Student: An arginine on one of the target's helices meets both chains of this antibody Fv. The target is a bacterial protein containing a methylated-DNA-[protein]-cysteine S-methyltransferase DNA-binding domain.

Target sequence: MVDQDVLVERVLRAVEQVPPGRVVSYGDLAGLVGIGPRQVGSLMRHWGANVAWWRVTNHAGDFPADLLARARPHWEREGIEVKPNGLGCRIAAYRVDLEQLARDYACATDGLGGSDTAG

Starting antibody: VH: QVQLVQSGAEVKKPGASVKVSCKASGYTFIYAIINWVRQATGQGLEWMGWMYPYDGNTGYAQKFQGRVTMTRNTSISTAYMELSSLRSEDTAVYYCAREEEPQLFLPDLGMDVWGQGTTVTVSS VL: QSVLTQPPSVSAAPGQKVTISCSGSSSNIGFFDVYWYQQLPGTAPKLLIYSNNNRPSGIPDRFSGSKSGTSATLGITGLQTGDEADYYCGTNDLSLLTSVVFGGGTKLTVL

The two are predicted to dock like this:
């Protein structure tokens, strides 16, 4: 059984380990934390404004247009380019090193309860 | 059109295993989650688990831990659900259902496309 | 037993309206969005309402959803005989590891 606050903190700390200039998908976070992608989406919707949400994209590297407009200044600062179709970034070029993310996440969540999955 | 087509009906004896397939078309298979849901005759829907075809990751309902395995073959856009150590109470229609990846700050559609169902009968 | 509670059946005459309730807790309906599925006899479930009160393309506006606290409601107006079906609410639950949870279902009869 996982406490709500611990689960929220696990997702937010996972996002905090994504370095500037890199991105991660909802599915990547779901696999790392050990929960479903819809649960990651819900937690990000409620608490994601407090972390670098512009580094969390869908599988294609895309955002909805309004959100992309808000992400663009952050991406420009971090060197993430918008791809030719204008919908997001080329996620394959910017995807975080998932093995390194798993190690950093494990360190950052040491001492928290609940399930986690190391890559 | 987005479509999930499942394998045909199965009849099994107690103690056997069953593997149901779910072939996807009309969308990019690896980027949407596949849920498996079953329904015994005259009963409600029971969620069994999800599988993410991109990396093969899964999450199983606690009731099925140790008996269910959900897999995929991305080259043919097909998901599989295997249930072992079958009992008579596993007699049900088994559905696969697609769930799109969430988008930050937008509503999630849930299970928007379902397969036609596969009847599995476990009889002694 | 279902984590989400629905009445086992409801009925009304054609042209009337009904509501179908779905009761949960703070760990499910109180936290996550609610979805409604329609299952016509002999068919697979179909998404009817998503994220509490949204309709997918092709669902007529006589179907509506709402959520308050730990309860959700499906409303159907202008009942037609083709609305005879089983209706299920669904959501996620924080206290269950990775779970989707469904209500027990409500059989709608149009008399």
């Amino acid at each position: 059984m996982v406490d709500q606050d611990v689960l929220v903190e696990r997702v937010l700390r996972a996002v905090e380990q994504v370095p500037p200039g890199r991105v991660v998908s909802y599915g990547d976070l779901a696999g790392l934390v050990g929960i479903g992608p819809r649960q990651v989406g819900s937690l990000m919707r409620h608490w994601g404004a407090n972390v670098a949400w512009w580094r969390v994209t869908n599988h294609a590297g895309d955002f909805p247009a309004d959100l992309l407009a808000r992400a663009r200044p952050h991406w420009e600062r971090e060197g993430i380019e918008v791809k030719p179709n204008g919908l997001g970034c080329r996620i394959a070029a910017y995807r975080v090193d998932l093995e390194q993310l798993a190690r950093d996440y494990a360190c950052a969540t040491d001492g928290l309860g609940g399930s986690d999955t190391a890559g | 059109q987005v479509q999930l087509v499942q394998s045909g009906a199965e009849v099994k004896k107690p103690g056997a295993s069953v593997k149901v397939s779910c072939k996807a078309s009309g969308y990019t298979f690896i980027y949407a989650i596949i849920n498996w849901v079953r329904q015994a005759t005259g009963q409600g829907l029971e969620w069994m688990g999800w599988m993410y075809p991109y990396d093969g990751n899964t999450g199983y309902a606690q009731k099925f831990q140790g008996r269910v395995t959900m897999t995929r073959n991305t080259s043919i856009s097909t998901a599989y659900m295997e249930l072992s150590s079958l009992r008579s109470e596993d007699t049900a229609v088994y559905y696969c259902a697609r769930e799109e990846e969430p988008q930050l700050f937008l509503p999630d559609l849930g299970m928007d496309v379902w397969g036609q169902g596969t009847t599995v009968t476990v009889s002694s | 037993q279902s984590v989400l509670t629905q009445p086992p059946s409801v009925s009304a005459a054609p042209g009337q309206k009904v509501t179908i309730s779905c009761s949960g807790s703070s760990s499910n309906i109180g936290f996550f969005d609610v979805y409604w599925y329609q299952q016509l006899p002999g068919t697979a479930p179909k998404l009817l309402i998503y994220s509490n009160n949204n309709r997918p393309s092709g669902i007529p506006d006589r179907f509506s959803g709402s959520k308050s606290g730990t309860s959700a409601t499906l409303g159907i107006t202008g009942l037609q005989t083709g609305d005879e079906a089983d209706y299920y609410c669904g959501t996620n639950d924080l206290s269950l590891l990775t779970s989707v949870v469904f209500g027990g279902g409500t059989k709608l009869t149009v008399l």

What surrounds that arginine?

Tutor: Target R38 lies against heavy-chain E99 and D108 and light-chain Y35, counting sequentially along each chain rather than by an antibody numbering scheme. All the structures and effects we discuss are computed, with no laboratory measurement behind them.

Student: In the first trial, does the heavy-chain E101→H / light-chain L96→Y variant lose affinity?

Tutor: Yes, predicted affinity falls, so the start remains the working design. Heavy-chain E101 rests against target N58 and H59 and hydrogen-bonds to that histidine's backbone and side chain, while light-chain L96 has no consistent contact. Losing the glutamate's bonds is a plausible cause, but the variant cannot be placed reliably, and either mutation could contribute.

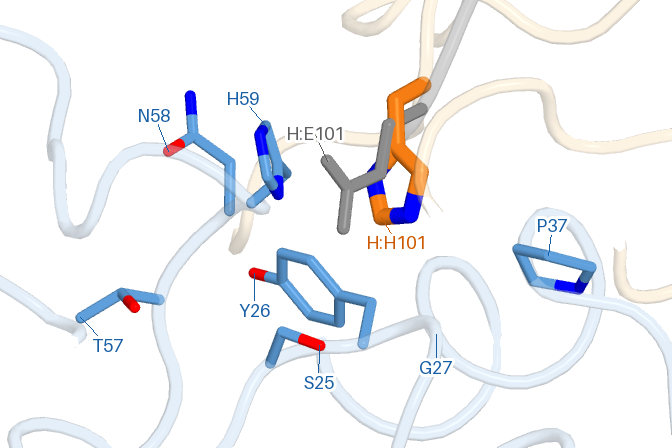
Heavy-chain E101→H, with the old side chain gray, the new one orange, and target residues including N58 and H59 blue. These views use one predicted model apiece and draw its polar contacts as dashes; the text counts only contacts that most of the models share.

Student: Does heavy-chain P102→I / light-chain V100→I improve complementarity?

Tutor: No, predicted binding worsens. Heavy-chain P102 nestles against target Y26, P37 and G41, whereas light-chain V100 only grazes target R38. Proline may hold the loop in a shape that suits this spot, though the variant's arrangement is too uncertain to tell.

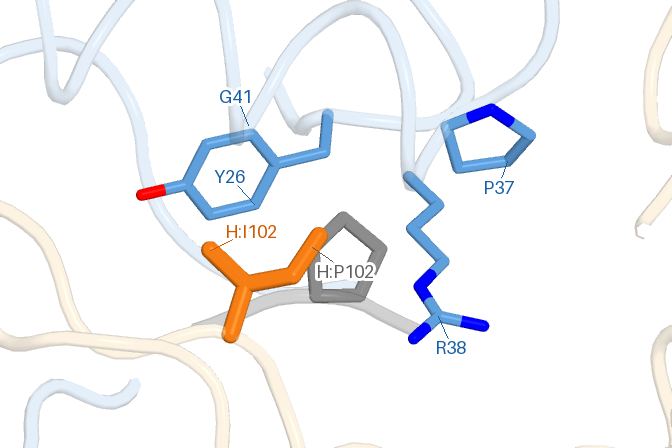
Heavy-chain P102→I beside target Y26, P37, R38 and G41.

Student: Does heavy-chain P102→L / light-chain D33→G make the association less stable?

Tutor: Yes, it is predicted to be less stable. The proline is again replaced, and glycine cannot make the salt bridge from light-chain D33 to target R45. Either loss could matter, and there is no trustworthy structure to show the new contacts.

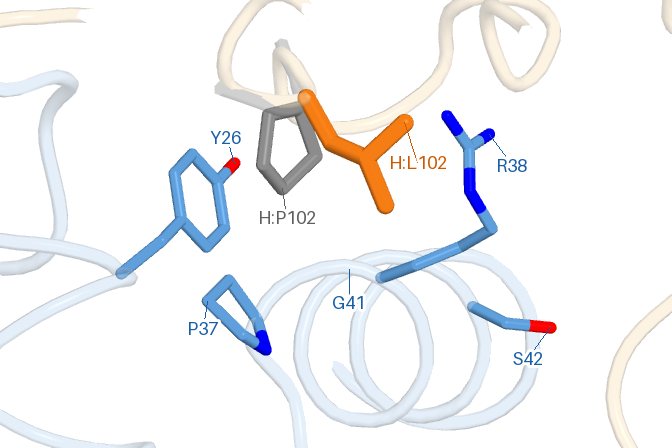
Heavy-chain P102→L near target Y26, P37, G41 and S42.

Student: Does heavy-chain E101→K alone cost affinity?

Tutor: Yes, the predicted loss is large, and we stay with the start. The variant's position is uncertain, but lysine reverses the charge and cannot accept hydrogen bonds as glutamate does from target H59. Together with the histidine variant, this suggests that the position prefers a carboxylate.

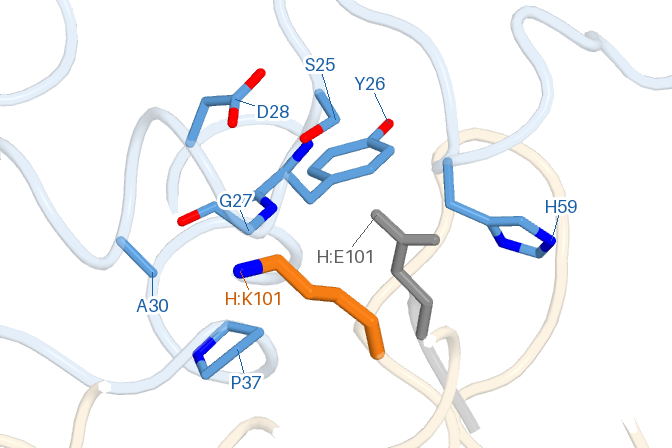
Heavy-chain E101→K, overlaid on the working design's pose, with target Y26, D28 and H59.

Student: Does light-chain F32→W / V100→D give a better fit?

Tutor: Yes, predicted binding improves greatly, and this becomes the working design. Light-chain W32 keeps phenylalanine's contacts with target Q39 and S42, and its larger ring also reaches L7 and L43. Light-chain D100 forms a salt bridge with target R38, which valine hardly reached. Elsewhere, heavy-chain L104 and F105 pick up target F63 and G48, respectively. Broader packing and charge pairing may both help, but this trial cannot separate them.

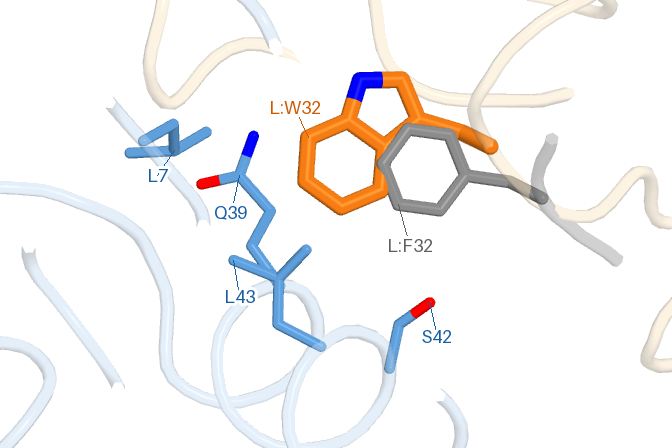
Light-chain F32→W with target L7, Q39, S42 and L43.

Student: Does light-chain T98→D destabilize the complex?

Tutor: Yes, the modelled association is less stable. Threonine lies against target I35, whereas aspartate only brushes target G36 and Q39. Contacts around target R38 rearrange, and light-chain W32 loses target L7. A charged group probably suits the isoleucine less well than threonine, with its methyl group, does.

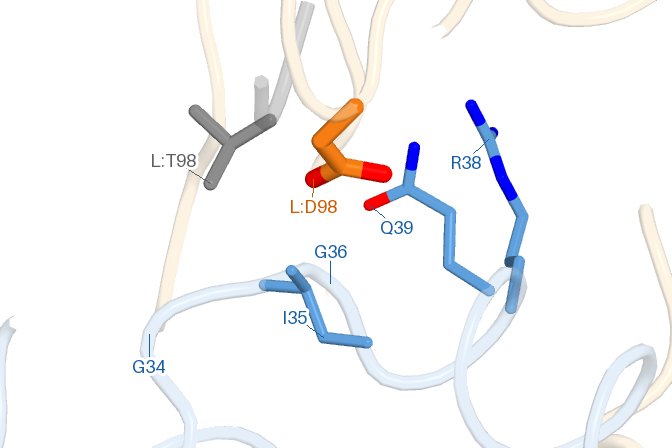
Light-chain T98→D beside target I35, G36 and Q39.

Student: Does the light-chain F31→L / N92→I variant lose affinity?

Tutor: Yes, it is expected to bind more weakly. Light-chain F31 spans target Q4, V8 and L43, but leucine retains only Q4. Light-chain position 92 touches target Q39 either way, while heavy-chain Y52 and Y54 lose contact with target H59. Reduced hydrophobic coverage is a reasonable explanation, although neither mutation is tested alone.

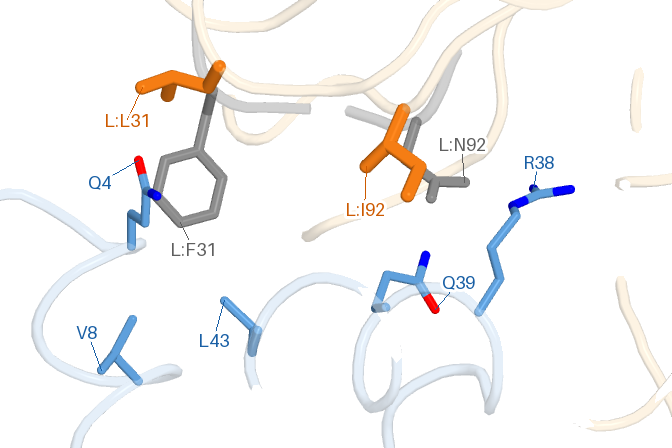
Light-chain F31→L / N92→I with target Q4, V8, Q39 and L43.

Student: Does heavy-chain Y54→H / light-chain D100→G make the surfaces more complementary?

Tutor: No, computed binding worsens. Heavy-chain Y54 leans on target H59 and light-chain D100 pairs with target R38, but neither replacement holds a steady contact. The hydrogen bond from heavy-chain Y52 to target H59 also disappears, so the cost could arise at either site.

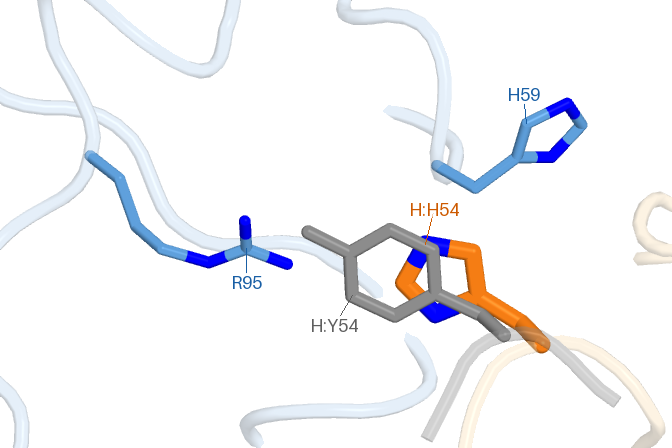
Heavy-chain Y54→H with target H59 and R95.

Student: Is the association less stable with heavy-chain L104→F / D108→N?

Tutor: No, predicted stability is about the same, and the working design stays as it is. Heavy-chain L104 occupies a hydrophobic pocket of target Y26, M44, W53, F63 and L67. Phenylalanine keeps the backbone hydrogen bond to target Y26, but trades packing against Y26 and F63 for G48, and neighboring loop contacts shift. Heavy-chain N108 touches target R38 as aspartate does. The pair seems tolerated, though opposing effects could cancel.

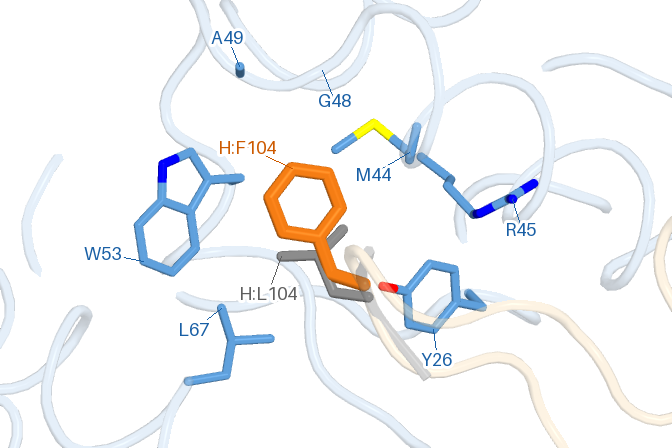
Heavy-chain L104→F among target Y26, M44, G48, W53 and L67.

Student: Does light-chain W32→Q lower affinity?

Tutor: Yes, predicted affinity drops. Glutamine hydrogen-bonds to target S42 but gives up tryptophan's packing across L7, Q39, S42 and L43. Because this mutation comes alone, it is good evidence that a broad ring serves this position better than that polar bond.

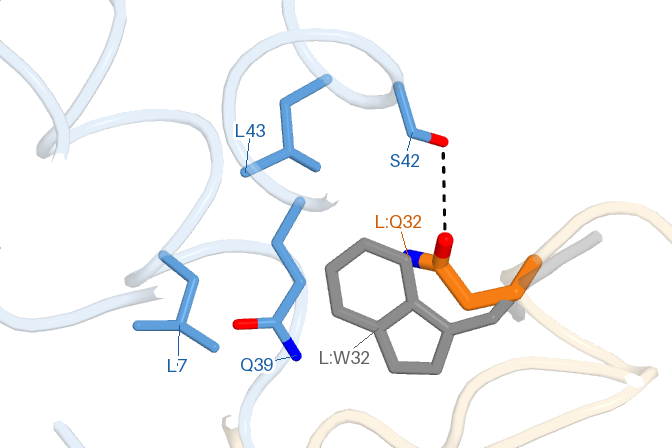
Light-chain W32→Q with target L7, Q39, S42 and L43.

Student: Does light-chain L94→S improve the fit?

Tutor: Yes, modelled binding improves, and the serine is carried forward. Leucine simply rests against target Q4. Serine keeps that contact, hydrogen-bonds to Q4, and makes a backbone-to-backbone hydrogen bond with target V2. A small polar residue may let the loop settle closer to the target's N-terminal end.

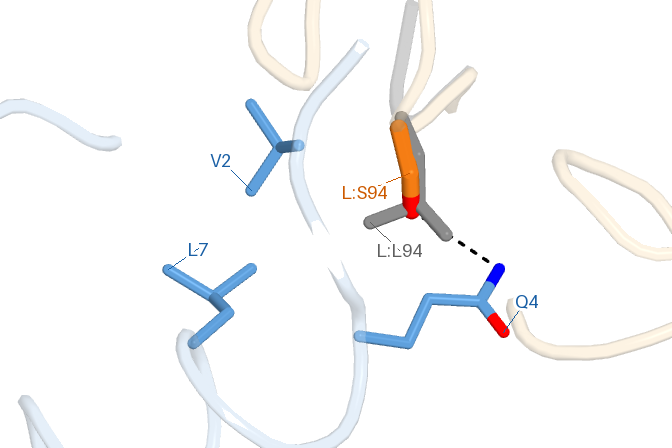
Light-chain L94→S near target V2, Q4 and L7.

Student: Does heavy-chain Y31→D / light-chain D33→E weaken the association?

Tutor: No, it is predicted to become more stable, and both mutations join the working design. Heavy-chain D31 hydrogen-bonds to target H59, where tyrosine offered only packing. Light-chain E33 preserves the salt bridge to target R45 and adds a hydrogen bond to S42, plausibly through its longer reach. A close approach of like charges, heavy-chain D55 and target D28, also goes away. The credit cannot be divided between the mutations.

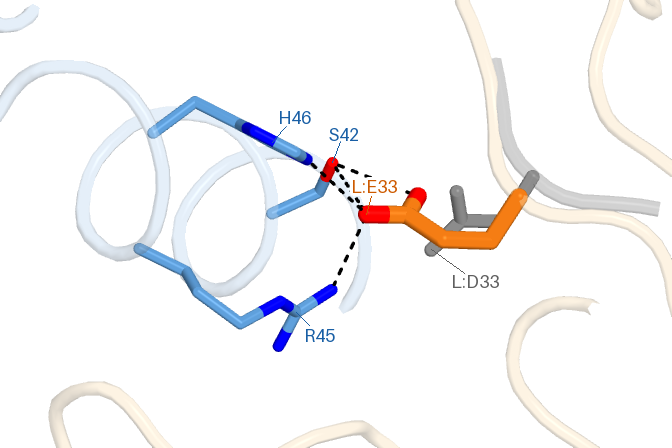
Light-chain D33→E beside target S42, R45 and H46.

Student: Does the heavy-chain I30→T / L104→W variant give up affinity?

Tutor: Yes, computed affinity declines. Heavy-chain I30 sits against target H59, which threonine scarcely reaches. Tryptophan keeps leucine's pocket contacts, but neighboring heavy-chain F105 loses target M44, R45 and G48. The bulky ring may displace its neighbor, though the threonine could also be responsible.

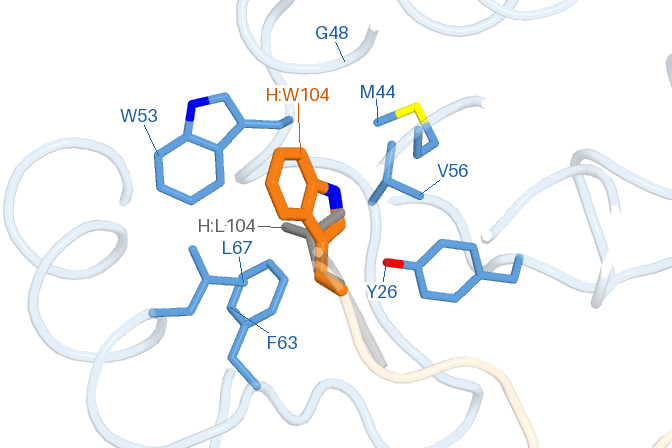
Heavy-chain L104→W among target Y26, M44, W53, F63 and L67.

Student: Does heavy-chain W50→L / Y52→L improve complementarity?

Tutor: Yes, predicted binding improves, and the working design takes both. Heavy-chain W50 covers target G36 and P37, and heavy-chain Y52 touches target G27, whereas the leucines converge on P37. Heavy-chain I30 gains a backbone hydrogen bond to target H59, and light-chain Y35 regains target R38. Smaller side chains may let the surfaces seat better. There are apparent costs too: heavy-chain D55 again approaches target D28, and light-chain N92 loses a hydrogen bond to target Q39.

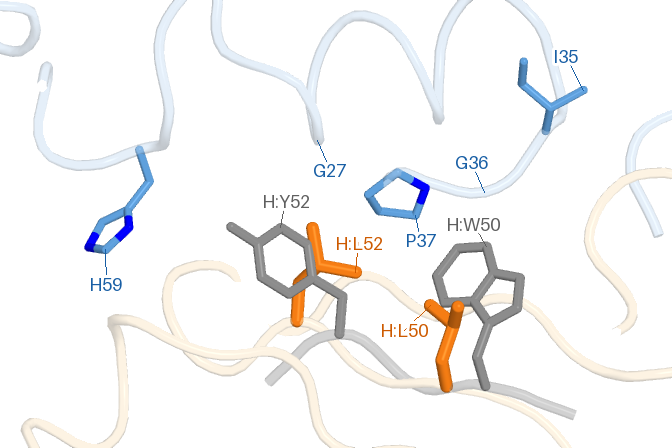
Heavy-chain W50→L / Y52→L with target G27, G36, P37 and H59.

Student: Does heavy-chain P107→Q make the complex less stable?

Tutor: No, modelled stability is about the same, so proline stays. Glutamine lies against target R45, which proline only skims, but the added contact brings no clear benefit.

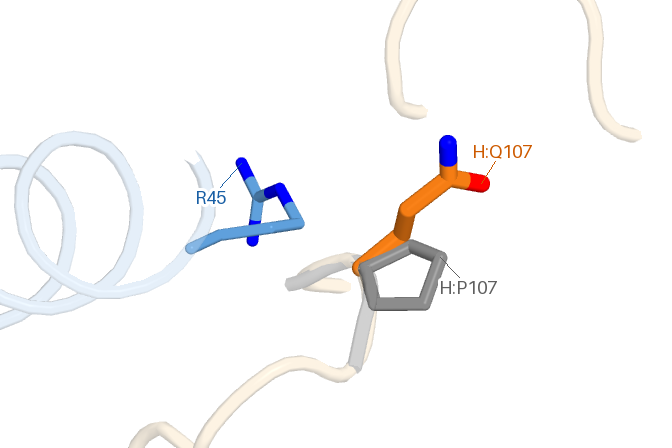
Heavy-chain P107→Q beside target R45.

Student: Which design ranks best overall?

Tutor: The one carrying heavy-chain Y31→D / W50→L / Y52→L and light-chain F32→W / D33→E / L94→S / V100→D. Its predicted binding is far better than the start's, and its interface is modelled with confidence.

Its sequence: VH: QVQLVQSGAEVKKPGASVKVSCKASGYTFIDAIINWVRQATGQGLEWMGLMLPYDGNTGYAQKFQGRVTMTRNTSISTAYMELSSLRSEDTAVYYCAREEEPQLFLPDLGMDVWGQGTTVTVSS VL: QSVLTQPPSVSAAPGQKVTISCSGSSSNIGFWEVYWYQQLPGTAPKLLIYSNNNRPSGIPDRFSGSKSGTSATLGITGLQTGDEADYYCGTNDSSLLTSDVFGGGTKLTVL

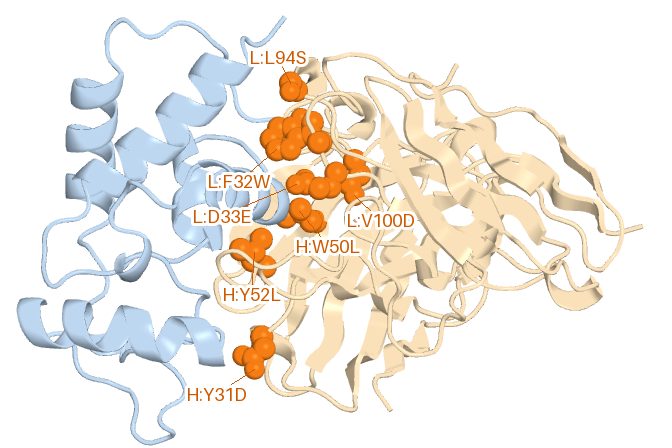
The whole final complex, with the target pale blue, the antibody pale orange, and side chains that differ from the start as orange spheres.

Student: What does this target want from a binder?

Tutor: The predictions favor acidic partners for its arginines: heavy-chain E99 and light-chain D100 at target R38, and light-chain E33 at target R45. Around target H59 they favor hydrogen-bond acceptors, with firmer evidence for heavy-chain E101 than for heavy-chain D31.

For packing, they favor heavy-chain P102 and leucines at heavy-chain 50 and 52 around target P37, with heavy-chain L104 and F105 against target M44, W53 and L67. Aromatic light-chain F31 and W32 cover target L43, light-chain T98 meets target I35, and small, polar light-chain S94 suits target Q4.

They argue against lysine at heavy-chain 101, glutamine at light-chain 32 and aspartate at light-chain 98. Replacing heavy-chain P102, shrinking light-chain F31 or putting tryptophan at heavy-chain 104 also looks unfavorable, though those warnings rest on paired mutations.